Fitting a nanobody to a helical toxin surface

A helical surface that mixes acidic, polar and oily side chains poses a chemical problem: a binder must cover the oily patches without burying charged groups that lack partners. Here that surface belongs to a RelE/ParE family toxin from a type II toxin-antitoxin system of Capnocytophaga, and the binder is a nanobody. Every structure and binding outcome below is computed, and none is measured.

Target sequence: MKVFWADTATYELEQTLSYWTIHNMSTTYSDKIHAEVVKAINEIKNNPDFSGRYITELRAYQKIILKGKFSLYYEIEEVDGEKIIHIIRFRSNKQKPLY

Starting nanobody: EVQLVESGGGVVQPGGSLRLSCAASGFTSNRLPMYWYRQAAGIERELIASITSGGTAGYVDSVKGRFTISRDNSENTMYLQMNSLRAEDTGLYYCAKYPDLDYDYSSSGRSDPLVWGQGTLVTVSS

Structure prediction before any mutation:
């Protein structure tokens, strides 16, 4: 199963990792964020329809990670019977909601 | 296989300059931050600078104004320009990067979240 990251989602993740690294003068928290993202991607790949909550307003799934601190937003596309996961957003849950 | 290789270390007098390079290979994306760390003898590695794929840099206070991090994504290379070097800058300098978030990273079994180079030695002495 293929997973693609939209430019916006990659930028948001990168900015989050970079912010916390410099804020803390350490990669300890950014390492944790990265590990939780990796774990979430694996869970989505293993069970794409049931890993996150579907948000009708966004036409996308939301998967909450790191004890509610962050969310991955993704779409599932089917091409010739195969599922493709598109990671479209990565956000802190303290930001304004997308929906 | 992902790999980071540092170069450019050497011996320099106080007030001198060095430029370090970090060559990245085996990564399928250059879209994650890269970092410079240093380690003085008997001390834990310390972060000194970070740079995003878009070139946004951050520095710890001890190197601000003296060190400049830069990145050439077309060459998969990161640089550290070190000016006004001091004796306390002596140490091993490491680059680090997160592994790719793409399709195959789930099989890595990694316990260490960062990929590290082997380090390049910088000695600042009179």
């Amino acid at each position: 199963m293929k997973v693609f990251w939209a430019d916006t989602a990659t930028y948001e993740l990168e900015q989050t990792l970079s912010y916390w690294t410099i804020h803390n003068m350490s990669t300890t928290y950014s390492d944790k964020i990265h590990a939780e993202v990796v774990k979430a991607i694996n869970e989505i790949k293993n069970n794409p329809d049931f890993s996150g909550r579907y948000i009708t307003e966004l036409r996308a799934y939301q998967k909450i990670i790191l004890k509610g601190k962050f969310s991955l937003y993704y779409e599932i596309e089917e091409v010739d019977g195969e599922k493709i996961i598109h990671i479209i957003r990565f956000r802190s849950n303290k930001q304004k909601p997308l929906y | 296989e992902v790999q980071l290789v540092e170069s450019g270390g050497g011996v320099v007098q106080p007030g001198g300059s060095l430029r370090l390079s970090c060559a990245a290979s085996g990564f399928t994306s250059n879209r994650l931050p890269m970092y410079w760390y240093r380690q003085a003898a008997g001390i834990e590695r310390e972060l000194i600078a970070s740079i995003t794929s878009g070139g946004t840099a951050g520095y710890v206070d001890s190197v601000k104004g003296r060190f400049t991090i830069s990145r050439d994504n077309s060459e998969n290379t990161m640089y550290l320009q070190m000016n006004s070097l001091r004796a306390e800058d002596t140490g091993l300098y490491y680059c680090a990067k997160y592994p790719d978030l793409d399709y195959d990273y789930s099989s890595s079994g990694r316990s260490d979240p960062l990929v590290w180079g082997q380090g390049t030695l910088v000695t600042v002495s009179s």

Numbering is sequential along each chain and follows no antibody scheme. Edits always change the binder, whose binding loops are CDR1, CDR2 and CDR3. Each step starts from the baseline, the best design so far, and its edits carry forward only if they improve on it.

Q: What does T56H/Y98H, in CDR2 and CDR3, do to the starting design?

A: Predicted affinity increases, and this becomes the baseline. The smaller H98 still lies against target S30 and H34 and hydrogen bonds to D31, but gives up tyrosine's other hydrogen bonds and its contact with target L17. H56 grazes target Q15, where threonine had no steady partner. Binder L47 and Y105 gain packing, so the overall fit may improve, though neither edit can be credited alone.

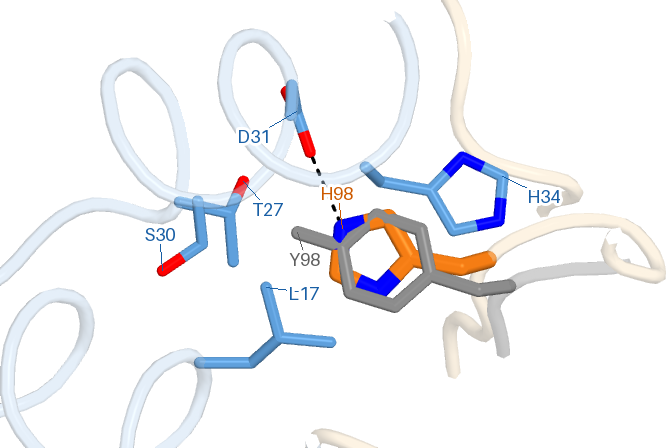
Y98H beside target S30, D31 and H34, with the old side chain gray, the new one orange and target residues blue. In every panel, a dashed line is a polar contact in that particular model; the discussion ignores those that don't recur across predictions.

Q: How does Y35F/D100T, in CDR1 and CDR3, fare?

A: It is strongly disfavored by the calculation, which finds no reliable placement for the binder. Baseline Y35 rests on target T21 and T27, while D100 only brushes target H34. These contacts do not explain why losing a hydroxyl and a charge costs so much.

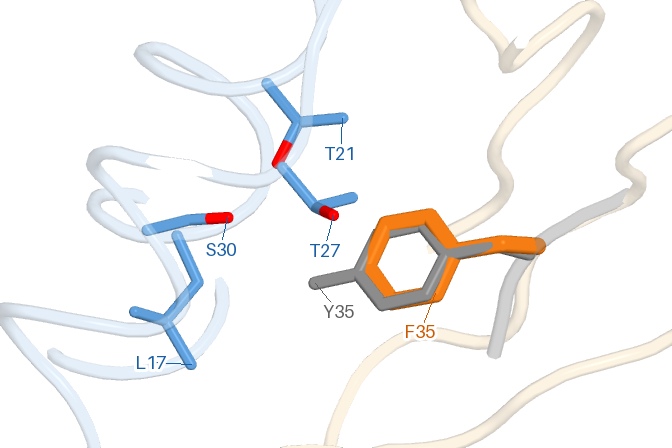
Y35F near target T21 and T27.

Q: What if CDR1 takes two small polar residues, R31S/P33T?

A: The variant is predicted to bind much more weakly. Serine loses arginine's salt bridge to target D7 and its hold on T10. T33 hydrogen bonds to target E14 but loses proline's packing against E14 and L17. The new bonds apparently cannot repay those losses.

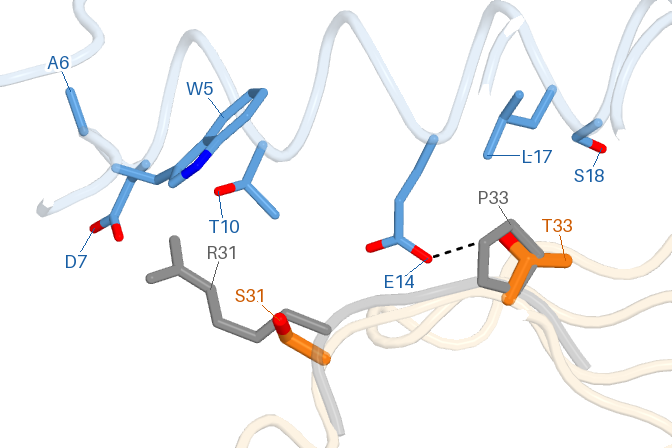
R31S/P33T with target D7, T10, E14 and L17.

Q: What comes of Y59W/P99R, in CDR2 and CDR3?

A: Predicted affinity decreases. W59, like tyrosine, hardly reaches target I22. R99 keeps the backbone hydrogen bond to target H34 without proline's packing, and binder Y105 stops packing against target H34 and A35. A looser CDR3 may be responsible.

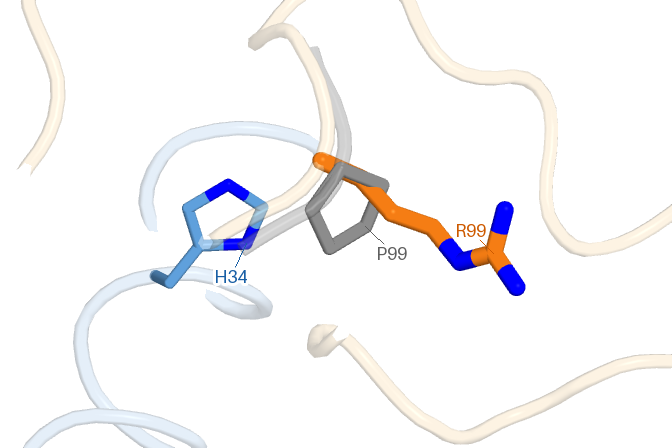
P99R next to target H34.

Q: And G54E/L101F, which enlarges residues in CDR2 and CDR3?

A: This step is predicted to destabilize the complex. E54 reaches target Y11, and F101 adds target V37 and V38 to leucine's contacts. However, binder Y105 loses its hydrogen bond and packing with target H34, suggesting that the gains come at a neighbor's expense.

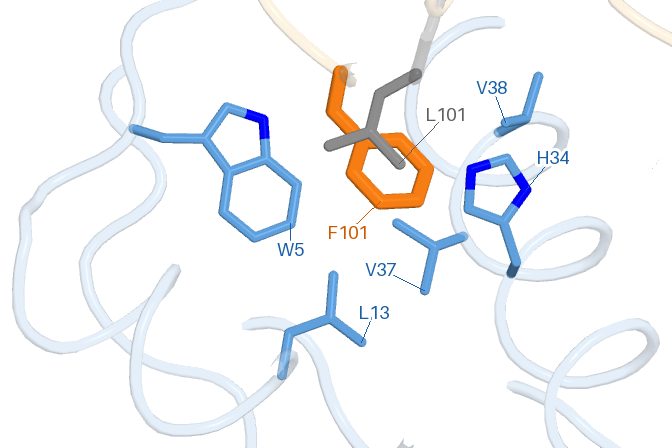
L101F among target W5, L13, H34, V37 and V38.

Q: What happens when Y35E/S53K puts charges in CDR1 and CDR2?

A: Predicted affinity falls sharply, and the binder shifts. E35 only skims target T21 and T27, which the aromatic ring covers in the baseline. K53 loses serine's hydrogen bonds to target E14, so an opposite charge nearby does not guarantee a salt bridge.

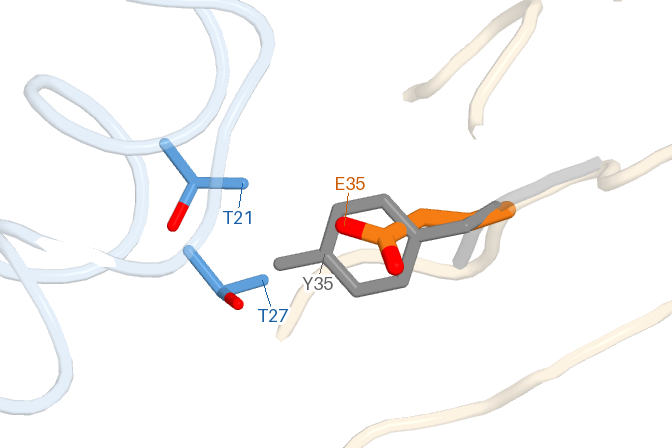
Y35E near target T21 and T27, with the old binder laid onto the new pose.

Q: Where does P33H/T52S, in CDR1 and CDR2, lead?

A: It is predicted to bind far worse, and its placement is uncertain. Both original residues lean on target E14, and proline also meets L17. Histidine may fit poorly, or threonine's methyl group may be missed.

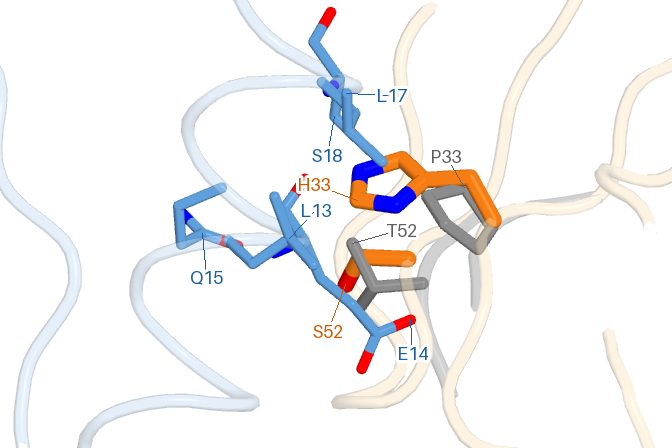
P33H/T52S near target E14 and L17, with the variant laid onto the earlier pose.

Q: Suppose CDR1 receives P33Y/Y35Q?

A: The calculation strongly disfavors it and again gives no trustworthy pose. The step puts a bulky ring beside target E14 and L17 and removes one from T21 and T27. Either change could be the cause.

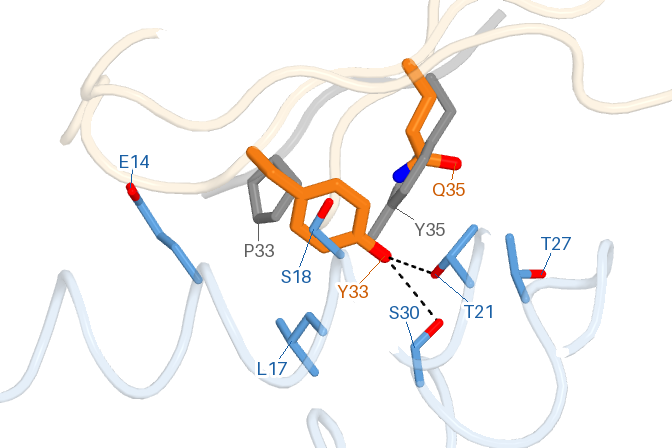
P33Y/Y35Q with target E14, L17, T21 and T27.

Q: How about R31N/L114Y, in CDR1 and CDR3?

A: This variant is predicted to bind much more weakly. Y114 keeps leucine's contact with target T27 and adds a hydrogen bond to target D31. N31 still touches target T10 but loses the hydrogen bond there and the salt bridge to D7, which may outweigh that gain.

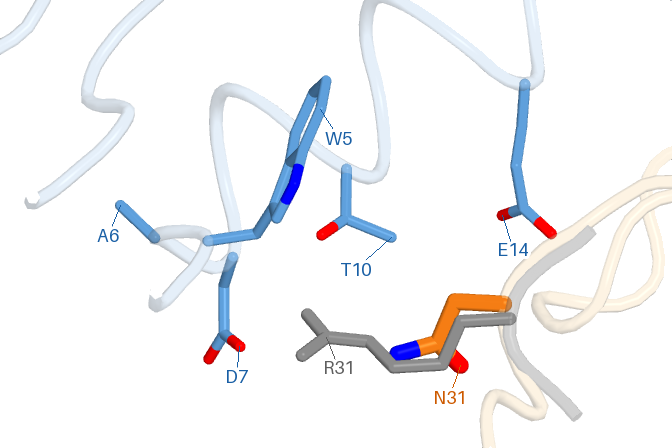
R31N beside target D7 and T10.

Q: What do the branched side chains of P33I/L101V do in CDR1 and CDR3?

A: Predicted affinity is about unchanged, so the baseline stays. Unlike proline, isoleucine has a backbone NH, and I33 makes a backbone hydrogen bond to target E14 while contacting L17 and S18. V101 keeps target W5 but trades L13 and H34 for V37. Gains and losses may cancel.

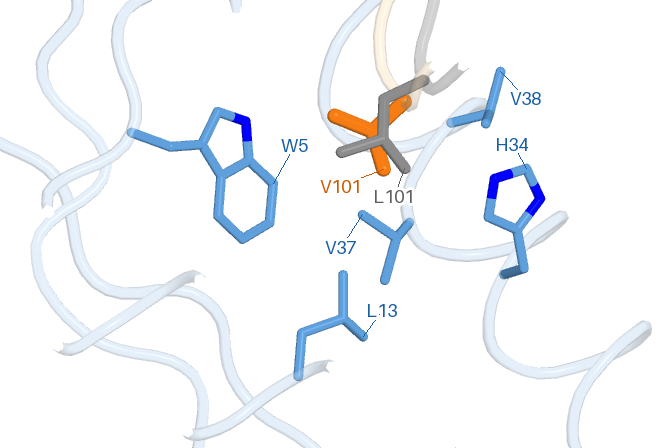
L101V among target W5, L13, H34 and V37.

Q: What if S53H/G58Y adds two rings to CDR2?

A: The pair is predicted to destabilize the complex greatly. Y58 settles against target I22, which glycine hardly reaches, but H53 keeps only the backbone hydrogen bond to target E14. Serine's small hydroxyl probably suits that carboxylate better.

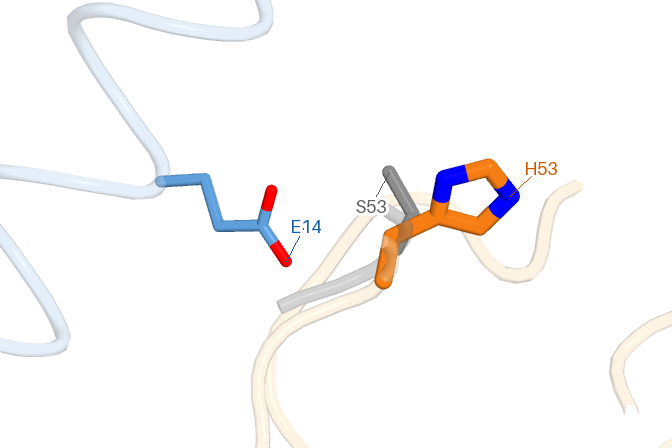
S53H beside target E14.

Q: What follows from trimming CDR1 and CDR2 side chains with R31N/T52G?

A: The design is predicted to bind worse. N31 loses the salt bridge to target D7 and scarcely meets T10, while glycine gives up threonine's packing against target E14. Nothing evident replaces either contact.

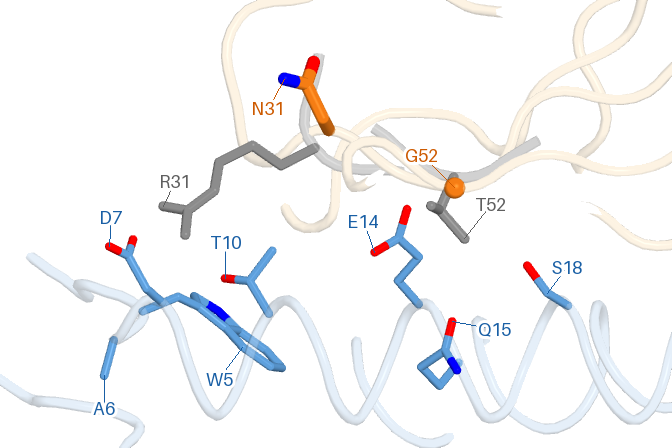
R31N/T52G with target D7, T10 and E14.

Q: How does P33I/T52S, in the same loops, turn out?

A: Predicted affinity drops steeply. I33 makes the same contacts as in P33I/L101V, but S52 only grazes target E14, and binder Y105 loses packing against target H34 and A35. Suspicion falls on the missing threonine methyl, although no step isolates it and the variant carrying glycine there suffers less.

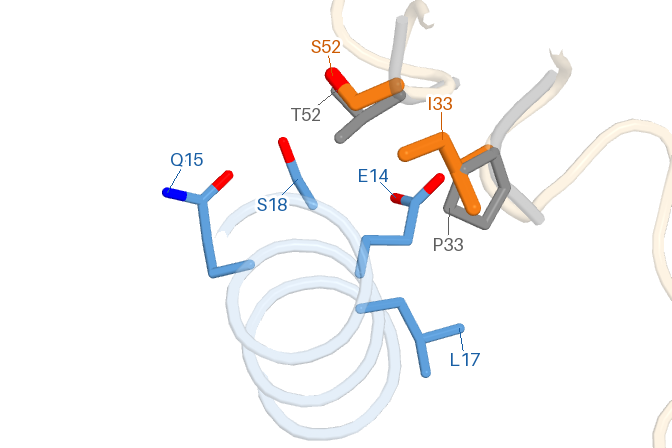
P33I/T52S with target E14, L17 and S18.

Q: What about T52Y/H98D, in CDR2 and CDR3?

A: It is disfavored by the calculation, and the binder adopts a different pose. Y52 lies on target S18 and I22 instead of E14. D98 keeps none of histidine's contacts, plausibly because target D31 repels another acid.

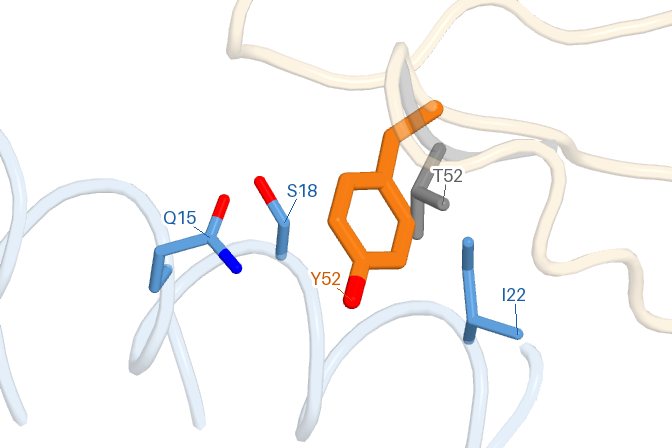
T52Y near target S18 and I22, with the old binder laid onto the new pose.

Q: What if R31I/H98Y changes CDR1 while restoring the CDR3 tyrosine?

A: The variant is predicted to bind more weakly. Y98 recovers its hydrogen bonds to target S30 and the D31 backbone, but I31 merely rests on target T10, with no salt bridge to D7. As in the first step, the design with more hydrogen bonds at position 98 is not the favored one.

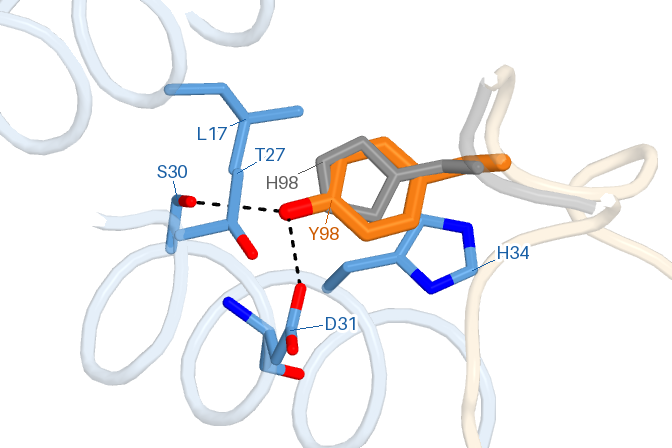
H98Y beside target L17, S30, D31 and H34.

Q: And two isoleucines in CDR1, R31I/P33I?

A: This is predicted to bind about as well as the baseline, which stays. I31 now reaches target W5 and L13 as well as T10, and the backbones of binder L32 and I33 both hydrogen bond to target E14. Together these seem to offset the lost salt bridge.

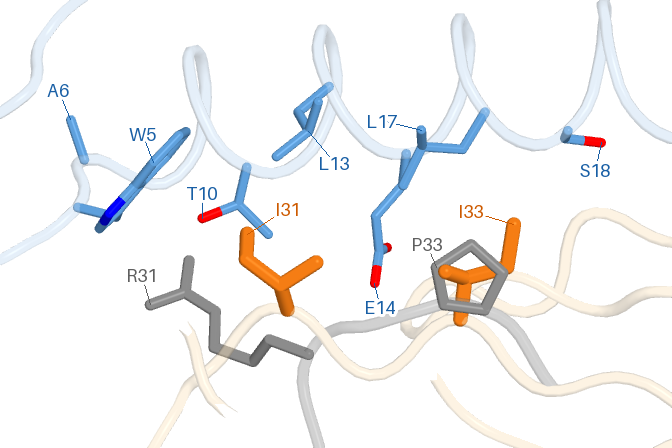
R31I/P33I with target W5, T10, L13, E14 and L17.

Q: What does R31V/L32Y do in that loop?

A: A large decrease in affinity is predicted. V31 contacts only target T10, and Y32 settles on target L13, which leucine just brushes. This modest packing seems too little to replace arginine's polar bonds.

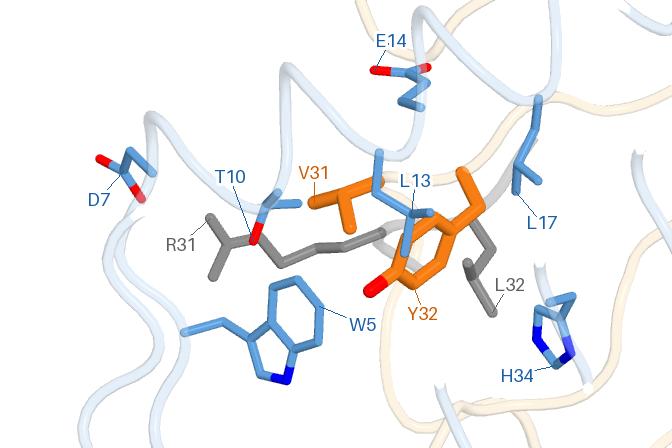
R31V/L32Y near target D7, T10 and L13.

Q: How does P33I/P113H, in CDR1 and CDR3, compare?

A: It is predicted to bind more tightly and becomes the baseline. I33 again bonds through its backbone to target E14 and covers L17 and S18. H113 loses proline's contact with target D31 and finds no steady replacement, while binder R31 lets go of target T10. The contacts do not explain why this pairing outperforms the others containing P33I.

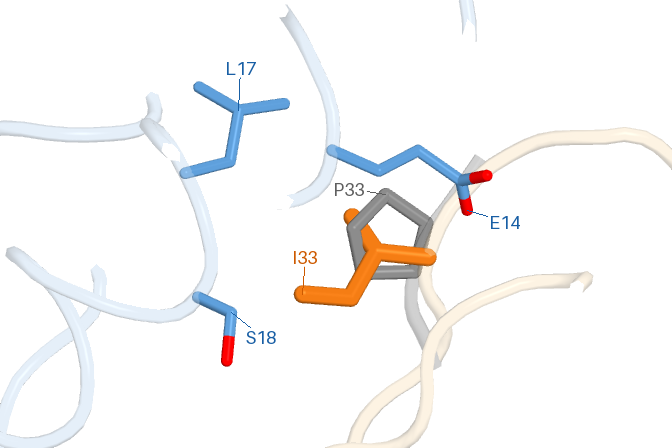
P33I beside target E14, L17 and S18.

Q: From there, what does R31L/P99Q do in CDR1 and CDR3?

A: It is predicted to stabilize the complex, and both edits are kept. L31 exchanges the salt bridge to target D7 for packing against L13, E14 and L17, and binder L32 gains a backbone hydrogen bond to target E14. Q99 keeps the backbone bond to target H34 but loses proline's packing, while binder Y105 gains packing there. Leucine plausibly helps seat CDR1 on the helix's oily patch, though its effect is not isolated.

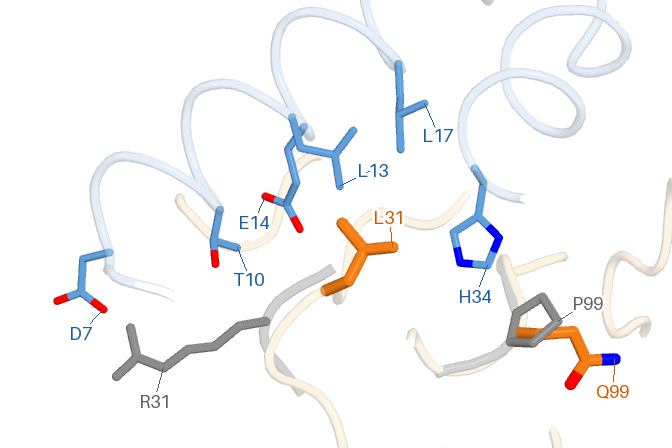
R31L/P99Q with target D7, L13, E14, L17 and H34.

That design is the overall best. It carries R31L/P33I/T56H/Y98H/P99Q/P113H and is predicted to bind far better than the start.

Final nanobody: EVQLVESGGGVVQPGGSLRLSCAASGFTSNLLIMYWYRQAAGIERELIASITSGGHAGYVDSVKGRFTISRDNSENTMYLQMNSLRAEDTGLYYCAKHQDLDYDYSSSGRSDHLVWGQGTLVTVSS

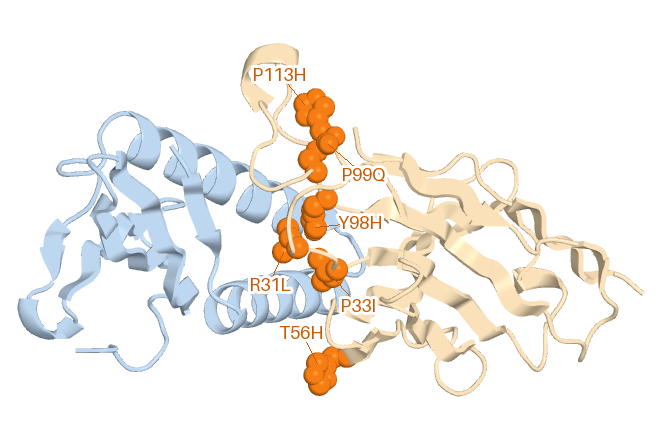
The final complex, with the target pale blue, the binder pale orange and side chains that differ from the start as orange spheres.

What the predictions favor is a binder that surrounds target E14 with neutral hydrogen bond donors: the backbones of binder residues 32, 33 and 53 and the S53 hydroxyl, with T52 packed alongside. Aliphatic side chains at binder positions 31 and 33 cover target L13 and L17. Replacing binder R31 is tolerated only in variants that also carry I33 and gain broader nonpolar packing.

Elsewhere, the favored design keeps binder Y35 over target T21 and T27, framework Y37 bonded to target T27, and nonpolar framework L47 and V60 on target M25. In CDR3, H98 hydrogen bonds to target D31, L101 meets target W5, and Y105 and the backbone of residue 99 hold target H34.

Because the edits come in pairs, the cautions are tentative. The calculation disfavors variants that replace binder Y35, T52 or S53, put small polar residues at 31 or aromatic rings at 33, or place an acid at 98, even when they gain contacts elsewhere.